# Mutating a minibinder against a bacterial allophanate hydrolase C-terminal domain-containing protein

The target is a bacterial allophanate hydrolase C-terminal domain-containing protein.

Target sequence: MDNLRMFVNGQAMSGGSLNTALAGARFLGPATTAPLYRFYSVRDEFPGLHPVGAGGHAVPGELYEVTYEILREHLLPGEPPELELGVIELADGSGTLSMRMRAEALRAPGVTDISEAGGWRAHLAGTGR

Starting binder sequence: SRRSKYWKNVSDEELEFIAHLAMELYEGRVDLEEVKAQAPYLSEDAKEIVRDILRSYFKDMGDEEFERLMRELGVLD

Predicted structure:
């Protein structure tokens, strides 16, 4: 059974509240998307990437090597309805599995474009009050 | 609609197919004949996920045309 490469950019990152879902996974290091995405906060609970044709940003996150068991049993069950499994392009041009923001969720209440923040950690650091 | 929290109903074989499909679509190598061939073996939860992935790939396709295609592929009743 081959392992999967997974990009995470929110609460599943190191230090995040859901990182324990990745306890059995191999950390591959920090990574950044190609500059092809807008980045959204959903009620300041979690973020989501959305691909765009123009005005995109490189978004920092982390890469993990996960088993199908980890993905099916620990990561995917906790994913909110605004996100869907897809592929994103990394800065090196390679594709990787990641959760992406559904197009229909972009207009939902509580969704804010945070592309200028420099990633989820930077966004949370700036939201103090 | 059904959300990602129901992924536990998807088998390892189905998840492998879904992951492979997502990567093929990213690479521009969509093989709708392969989807059609696999459809009879997919659970309803897996079919819903396949439709979600294909919706993203065919984002410019109108809803009625997209549903017709999903029925032709066997991933929508």
């Amino acid at each position: 059974m081959d392992n999967l490469r997974m990009f995470v950019n929110g609460q599943a990152m190191s230090g995040g509240s859901l990182n324990t879902a990745l306890a059995g996974a191999r950390f591959l290091g920090p990574a950044t998307t190609a500059p092809l995405y807008r980045f959204y906060s959903v009620r300041d609970e979690f973020p989501g990437l959305h691909p765009v044709g123009a005005g995109g940003h490189a978004v920092p996150g982390e890469l993990y090597e996960v088993t199908y068991e980890i993905l099916r049993e620990h990561l995917l069950p906790g994913e909110p309805p605004e996100l869907e499994l897809g592929v994103i392009e990394l800065a090196d041009g390679s594709g990787t599995l990641s959760m992406r923001m559904r197009a229909e969720a972009l207009r939902a209440p509580g969704v804010t474009d945070i592309s200028e923040a420099g990633g989820w950690r930077a966004h949370l650091a700036g939201t103090g009050r | 609609s059904r959300r990602s929290k129901y992924w536990k109903n998807v088998s390892d074989e189905e998840l492998e197919f879904i992951a492979h499909l997502a990567m093929e679509l990213y690479e521009g190598r969509v093989d709708l004949e392969e989807v059609k061939a696999q459809a009879p073996y997919l659970s309803e939860d897996a079919k819903e996920i396949v439709r979600d992935i294909l919706r993203s790939y065919f984002k410019d396709m109108g809803d009625e045309e997209f549903e017709r295609l999903m029925r032709e592929l066997g991933v929508l009743d």

All structures and binding outcomes here are computer predictions, not measurements.

## Step 1: K5R and E16K

What happens when the binder takes K5R and E16K? Predicted binding is about the same, and the starting design remains the parent, the design on which the next mutations are made. Position 5, in helix 1, makes no lasting target contact as lysine or arginine. In helix 2, Lys16 rests against the target's Tyr68 as Glu16 did, suggesting that charge matters little there.

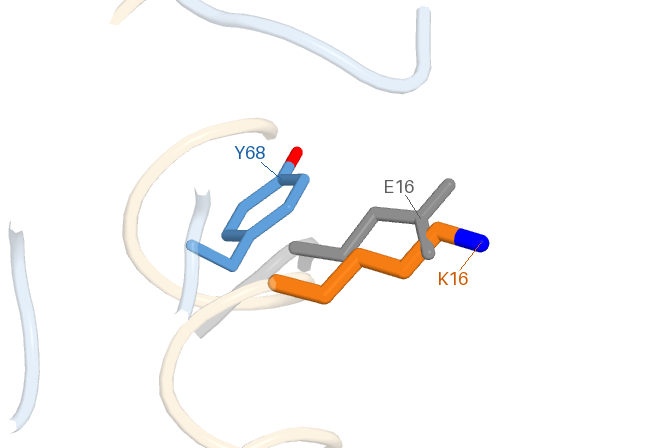
E16K beside the target's Tyr68, with the old side chain gray, the new one orange and target residues blue. Here and below, any dashes link polar atoms that lie close in one sampled model; the text goes by what most predictions agree on, which may be fewer bonds.

## Step 2: K5E and A22L

How do K5E and A22L fare? The modelled interface improves greatly, and both are carried forward. Position 5 still stays clear of the target. In helix 2, Ala22 only grazed the target's Val87 and Leu97, whereas Leu22 lies against the strand residues Leu85 and Gly86. Better hydrophobic filling is the likely explanation, though the mutations are not tested separately. The gain comes despite lost hydrogen bonds from binder Tyr26 to target Gly93 and from binder Ser56 to target Arg100.

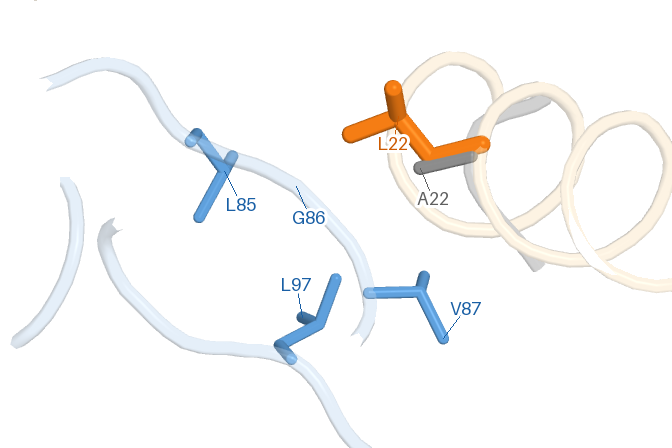
A22L with the target's Leu85, Gly86, Val87 and Leu97.

## Step 3: K8R and E16Q

What about K8R with E16Q? This pair is predicted to improve binding and joins the parent. In helix 1, Lys8 only brushed the target's Arg72 and Pro77, while Arg8 settles against Pro77, perhaps helped by its broad, flat guanidinium group. Gln16 keeps the glutamate's contacts with the target's Met1 and Tyr68.

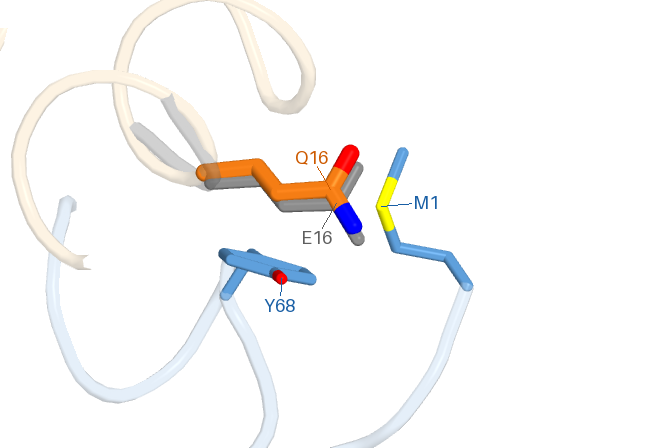
E16Q beside the target's Met1 and Tyr68.

## Step 4: D12F and Y26E

Both D12F and Y26E fall in helix 2, so what do they do together? Predicted binding is much worse, and the parent stays. Phe12 still meets the target's Tyr68 but cannot form Asp12's salt bridge with Arg72. Tyr26 lay across the target's Val87, Glu89 and Gly95 and hydrogen-bonded to Glu89. Of these, Glu26 keeps only Val87, and the binder shifts position. A new salt bridge from Glu26 to the target's Arg100 evidently does not compensate.

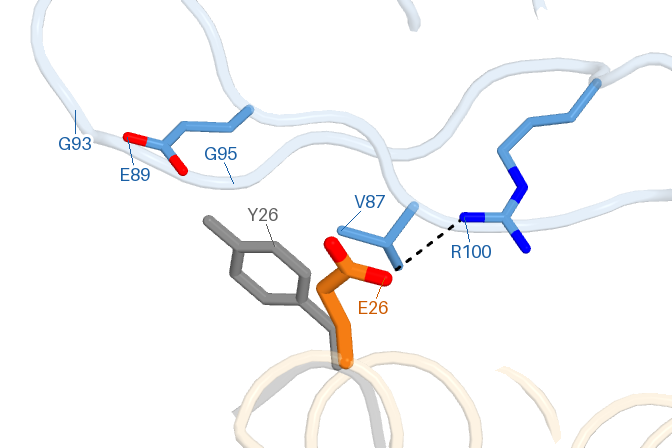
Y26E with the target's Val87, Glu89, Gly93, Gly95 and Arg100.

## Step 5: L22F and Y26R

Where do L22F and Y26R lead? The modelled interface deteriorates sharply, and both are dropped. The binder cannot be placed reliably, so the new contacts are unknown. Phenylalanine may be too bulky for Leu22's spot against the target's Leu85 and Gly86, or arginine may substitute poorly for the Tyr26 ring.

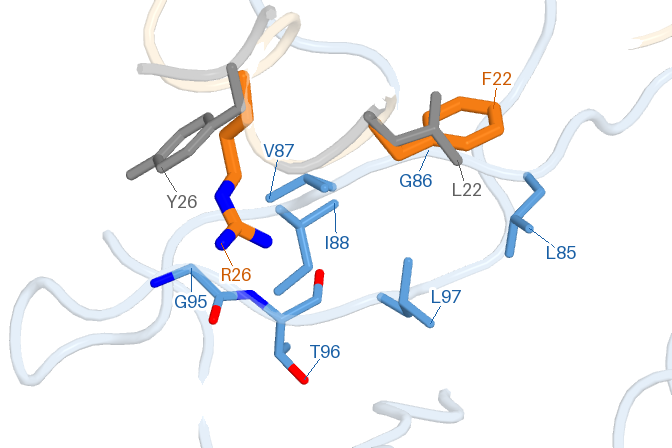
L22F and Y26R laid onto the parent's pose, near the target's Leu85, Gly86, Val87 and Gly95.

## Step 6: D12N and L15I

What follows from D12N and L15I? The variant is predicted to bind far worse and is set aside. Neutral Asn12 still touches the target's Arg72 but loses the salt bridge and the Tyr68 contact. Leu15, also in helix 2, nestled among the target's helical residues Tyr68, Leu71 and Arg72, and Ile15, branched nearer its backbone, misses Tyr68. Binder Ser56 also loses a hydrogen bond to target Glu84. Even conservative swaps can apparently disturb both charge and fit.

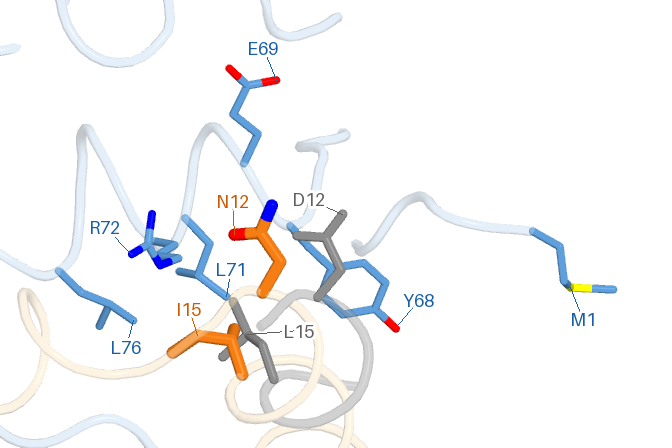
L15I and D12N with the target's Tyr68, Leu71 and Arg72.

## Step 7: E13D and L15M

How does the binder respond to E13D and L15M? They are predicted to impair binding, so the parent is unchanged. In helix 2, the shorter Asp13 gives up a faint contact with the target's Met1. Met15 reaches the target's Tyr68 and Leu71 but not Arg72, hinting that leucine's shape matters as well as its hydrophobicity.

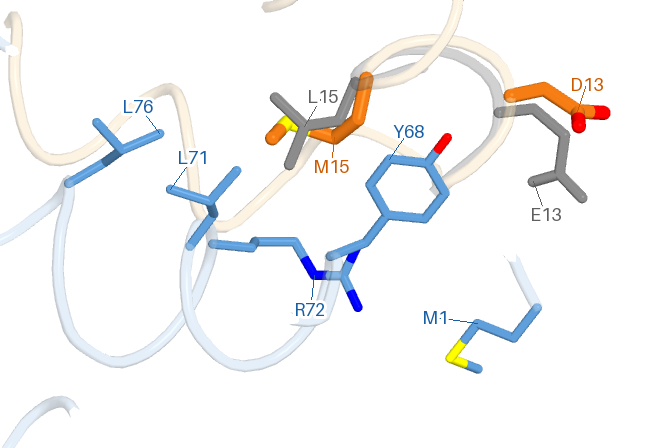
L15M and E13D with the target's Met1, Tyr68, Leu71 and Arg72.

## Step 8: E13D, A19S and Y26F

What if E13D comes with A19S and Y26F? This design is predicted to bind worse and is not kept. Asp13 again loses the target's Met1. Ser19, like the alanine, skims the target's Leu4 and Leu97, but brings a polar group to these nonpolar neighbours. Phe26 keeps the ring contacts and adds the target's Ser94, and binder Met23 gains target Gly95. Without a hydroxyl, however, Phe26 cannot hydrogen-bond to Glu89. Any of the three mutations could contribute to the decline.

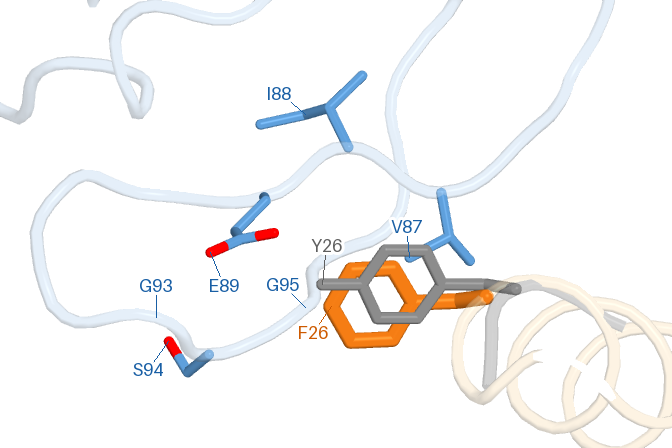
Y26F with the target's Val87, Glu89, Ser94 and Gly95.

## Step 9: S11Y and Q16L

What comes of S11Y and Q16L? Predicted binding falls steeply, and neither is retained. Ser11, in the loop before helix 2, lightly touched the target's Arg72, while Tyr11 finds no stable partner. Leu16 keeps the target's Tyr68 but loses Met1. Elsewhere, binder Met23 gains target Gly95, and Tyr26 regains its bond to the Gly93 backbone, while Ser56 loses its bond to Glu84. These mixed changes do not readily explain so large a drop.

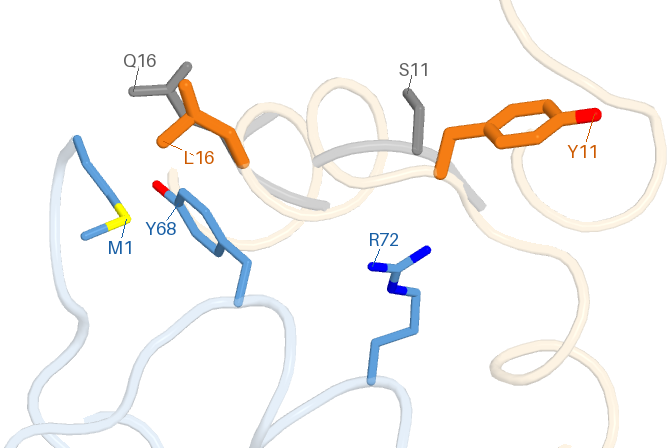
Q16L and S11Y with the target's Met1, Tyr68 and Arg72.

## Step 10: R3Y, Y26L and S56G

What is the effect of R3Y, Y26L and S56G? The modelled interface deteriorates badly, leaving the parent in place. In helix 1, Tyr3 meets the target's Glu84 and Arg102, removing Arg3's like-charge pairing with Arg102 but also its salt bridge with Glu104. Leu26 touches the target's Val87 and Ile88 but loses Glu89 and Gly95. Gly56, in helix 4, cannot form the serine's hydrogen bond to target Glu84. The lost polar bonds may outweigh the new contacts, including binder Leu22 with Val87 and Met23 with Gly95.

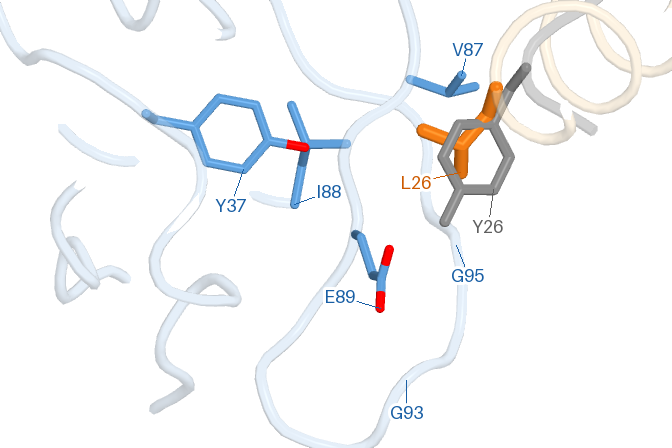
Y26L with the target's Val87, Ile88, Glu89 and Gly95.

## Step 11: R3F, S4N and L15W

And R3F, S4N and L15W? Together they are predicted to impair binding severely, and all are discarded. No trustworthy placement of the binder emerges. Tryptophan may overfill Leu15's space among the target's Tyr68, Leu71 and Arg72. But Phe3 also rules out the salt bridge to target Glu104, and Asn4 replaces a small serine lying against target Pro77.

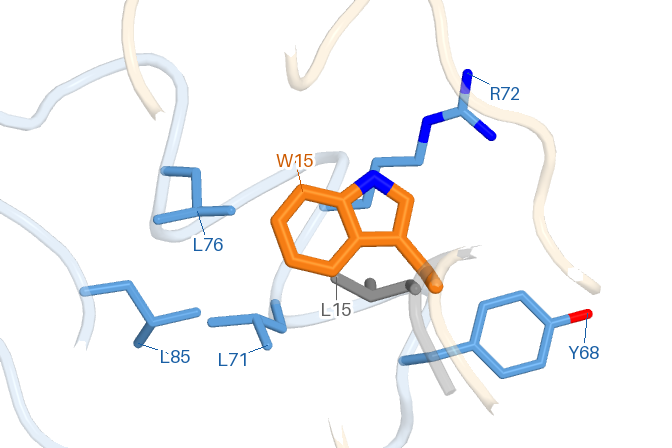
L15W with the target's Tyr68, Leu71, Arg72, Leu76 and Leu85.

## Step 12: S11T and Q16E

What do S11T and Q16E bring? The modelled interface is about as good as before, and the parent stands. Thr11 brushes the target's Arg72 as serine did, Glu16 keeps Met1 and Tyr68, and binder Trp7 gains target Pro77. Since restoring glutamate seems to cost little, K8R probably supplied the gain in step 3, though S11T clouds the comparison.

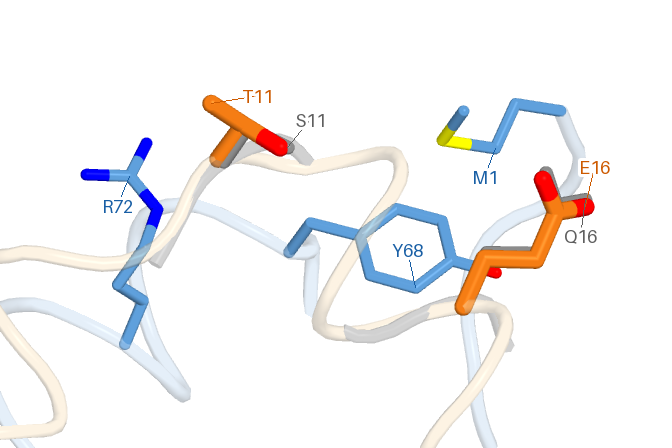
Q16E and S11T with the target's Met1, Tyr68 and Arg72.

## Step 13: Y6R, V30L and E33D

How do Y6R, V30L and E33D turn out? The variant is predicted to bind better and becomes the parent. These positions, in helix 1, a loop and helix 3 respectively, make no lasting target contact before or after. Instead, binder Ser1 now hydrogen-bonds to the backbone of the target's Glu79 and lies against Pro81. The effect seems indirect, and the contacts do not reveal which mutation causes it.

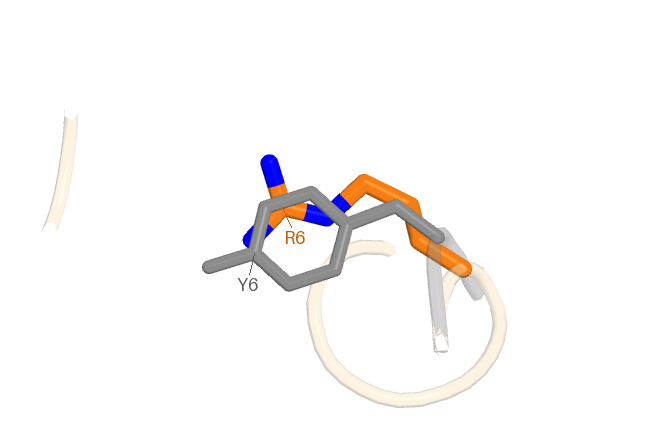
Y6R, with no target residue close enough to be drawn.

## Step 14: R8N and E13P

What happens with R8N and E13P? Predicted binding is far worse, so neither is adopted. In this parent, Arg8 forms a salt bridge and a backbone hydrogen bond with the target's Glu73 and rests on Pro77. The short, neutral Asn8 loses all of this. Pro13 loses the target's Met1 and may alter the start of helix 2. Binder Ser1 also lets go of the target and Arg6 approaches the like-charged target Arg102, although Leu15 gains Leu76.

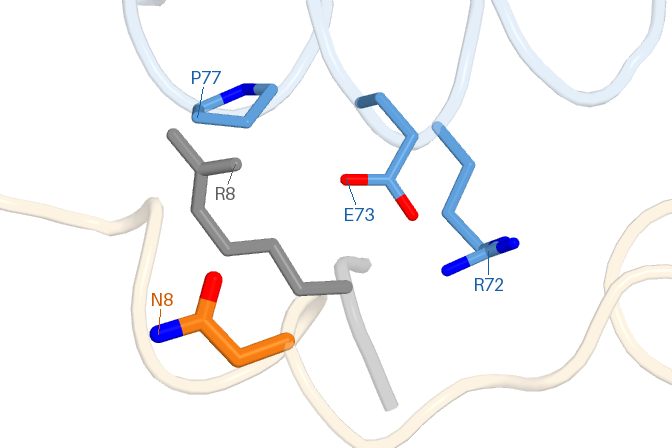
R8N with the target's Arg72, Glu73 and Pro77.

## Step 15: Q16D and M23Q

Where do Q16D and M23Q leave the design? It is predicted to bind much worse, with no dependable binding position, and the parent is kept. Glutamate was tolerated at 16, so aspartate's short reach toward the target's Met1 and Tyr68 is a likelier problem than its charge. Alternatively, polar Gln23 may be ill suited to the target's Val87 and Gly95, which Met23 covered from helix 2.

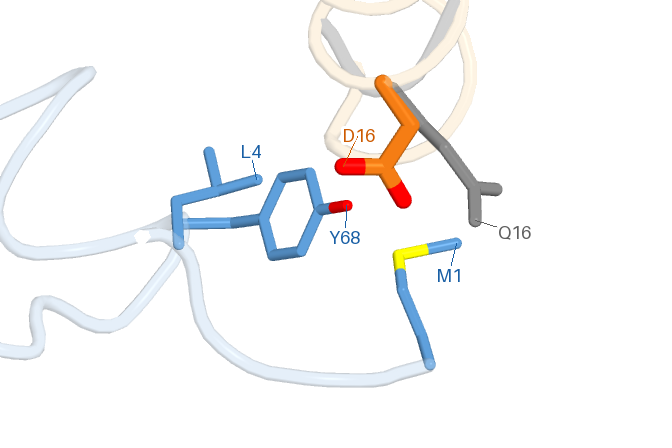
Q16D laid onto the parent's pose, near the target's Met1, Leu4 and Tyr68.

## Step 16: D12N and L15Y

How does D12N fare alongside L15Y? The modelled interface deteriorates greatly, and the pair is rejected. The binder's placement is too uncertain to read contacts from. Asn12 lacks the charge for a salt bridge with the target's Arg72, and Tyr15 may crowd Tyr68 and Leu71. Every replacement for Leu15 has accompanied a decline, though always with other mutations.

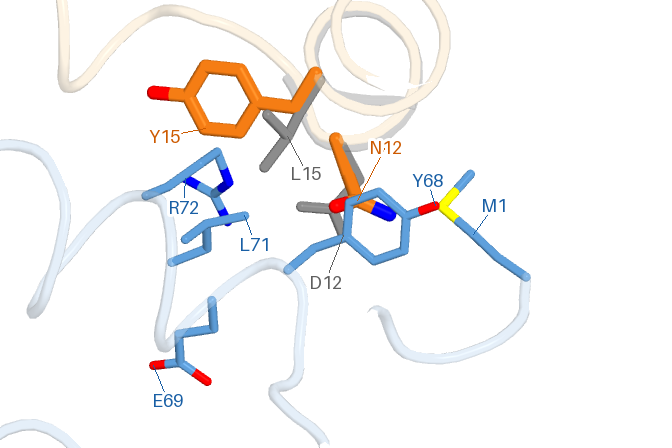
L15Y and D12N laid onto the parent's pose, near the target's Tyr68, Leu71 and Arg72.

## Step 17: S4Y and E13I

What results from S4Y and E13I? They are predicted to impair binding greatly, and the parent stays. Ser4 lay against the target's Pro77 and Glu79 and hydrogen-bonded to the Glu79 backbone. Tyr4 touches Glu79 and Pro81 but loses that bond and Pro77. Binder Ser1 loses its contacts too, suggesting that the large ring displaces the N-terminus. Ile13 only grazes the target's Met1, which Glu13 contacted more fully in this parent.

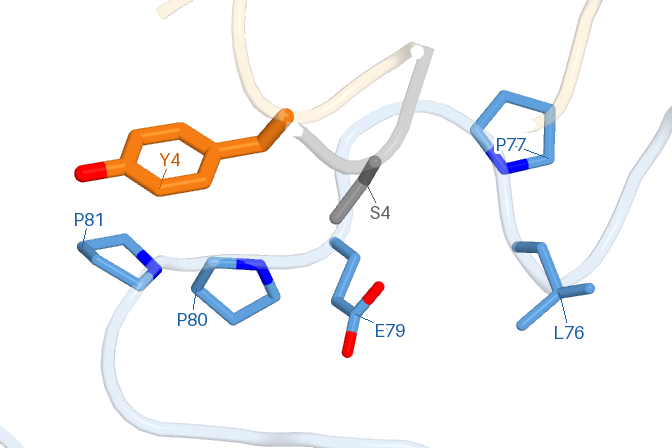
S4Y with the target's Pro77, Glu79, Pro80 and Pro81.

## What this target wants from a binder

The best design comes from step 13 and carries K5E, Y6R, K8R, E16Q, A22L, V30L and E33D. It is predicted to bind far better than the start, with a confidently modelled interface.

Final binder sequence: SRRSERWRNVSDEELQFIAHLLMELYEGRLDLDEVKAQAPYLSEDAKEIVRDILRSYFKDMGDEEFERLMRELGVLD

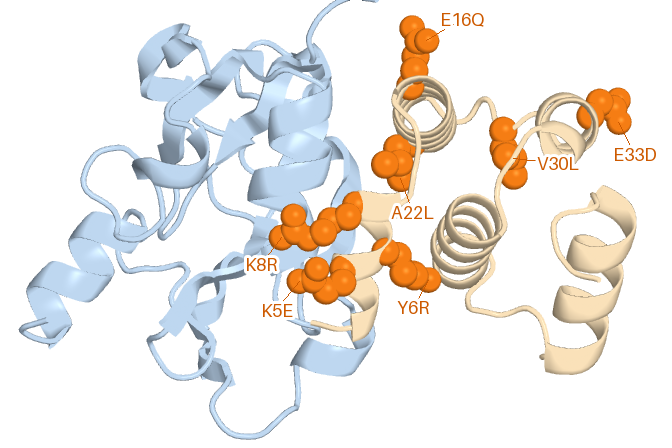
The final complex, with the target pale blue, the binder pale orange and side chains that differ from the start as orange spheres.

Because mutations came in groups, preferences at single positions are inferences. Along helix 2, the predictions favor medium-sized hydrophobic side chains: Leu15 among the target's Tyr68, Leu71 and Arg72, Leu22 against Leu85 and Gly86, and Met23 over Val87 and Gly95. Beside them, Tyr26 offers both a ring for the strand surface and a hydroxyl for the target's Glu89.

They also favor complementary charges facing the target's helix, with Asp12 pairing with Arg72 and Arg8 with Glu73. Binder Trp7, never mutated, covers the target's Leu76, Pro77 and Leu85, while the small, polar Ser1 and Ser4 bond to its Glu79 backbone. Position 16 appears to accept long polar side chains of varied charge.

The predictions disfavor large aromatics at binder positions 4, 11, 15 and 22, shorter side chains at 8 and 13, and giving up the charge of Asp12 or the tyrosine at 26.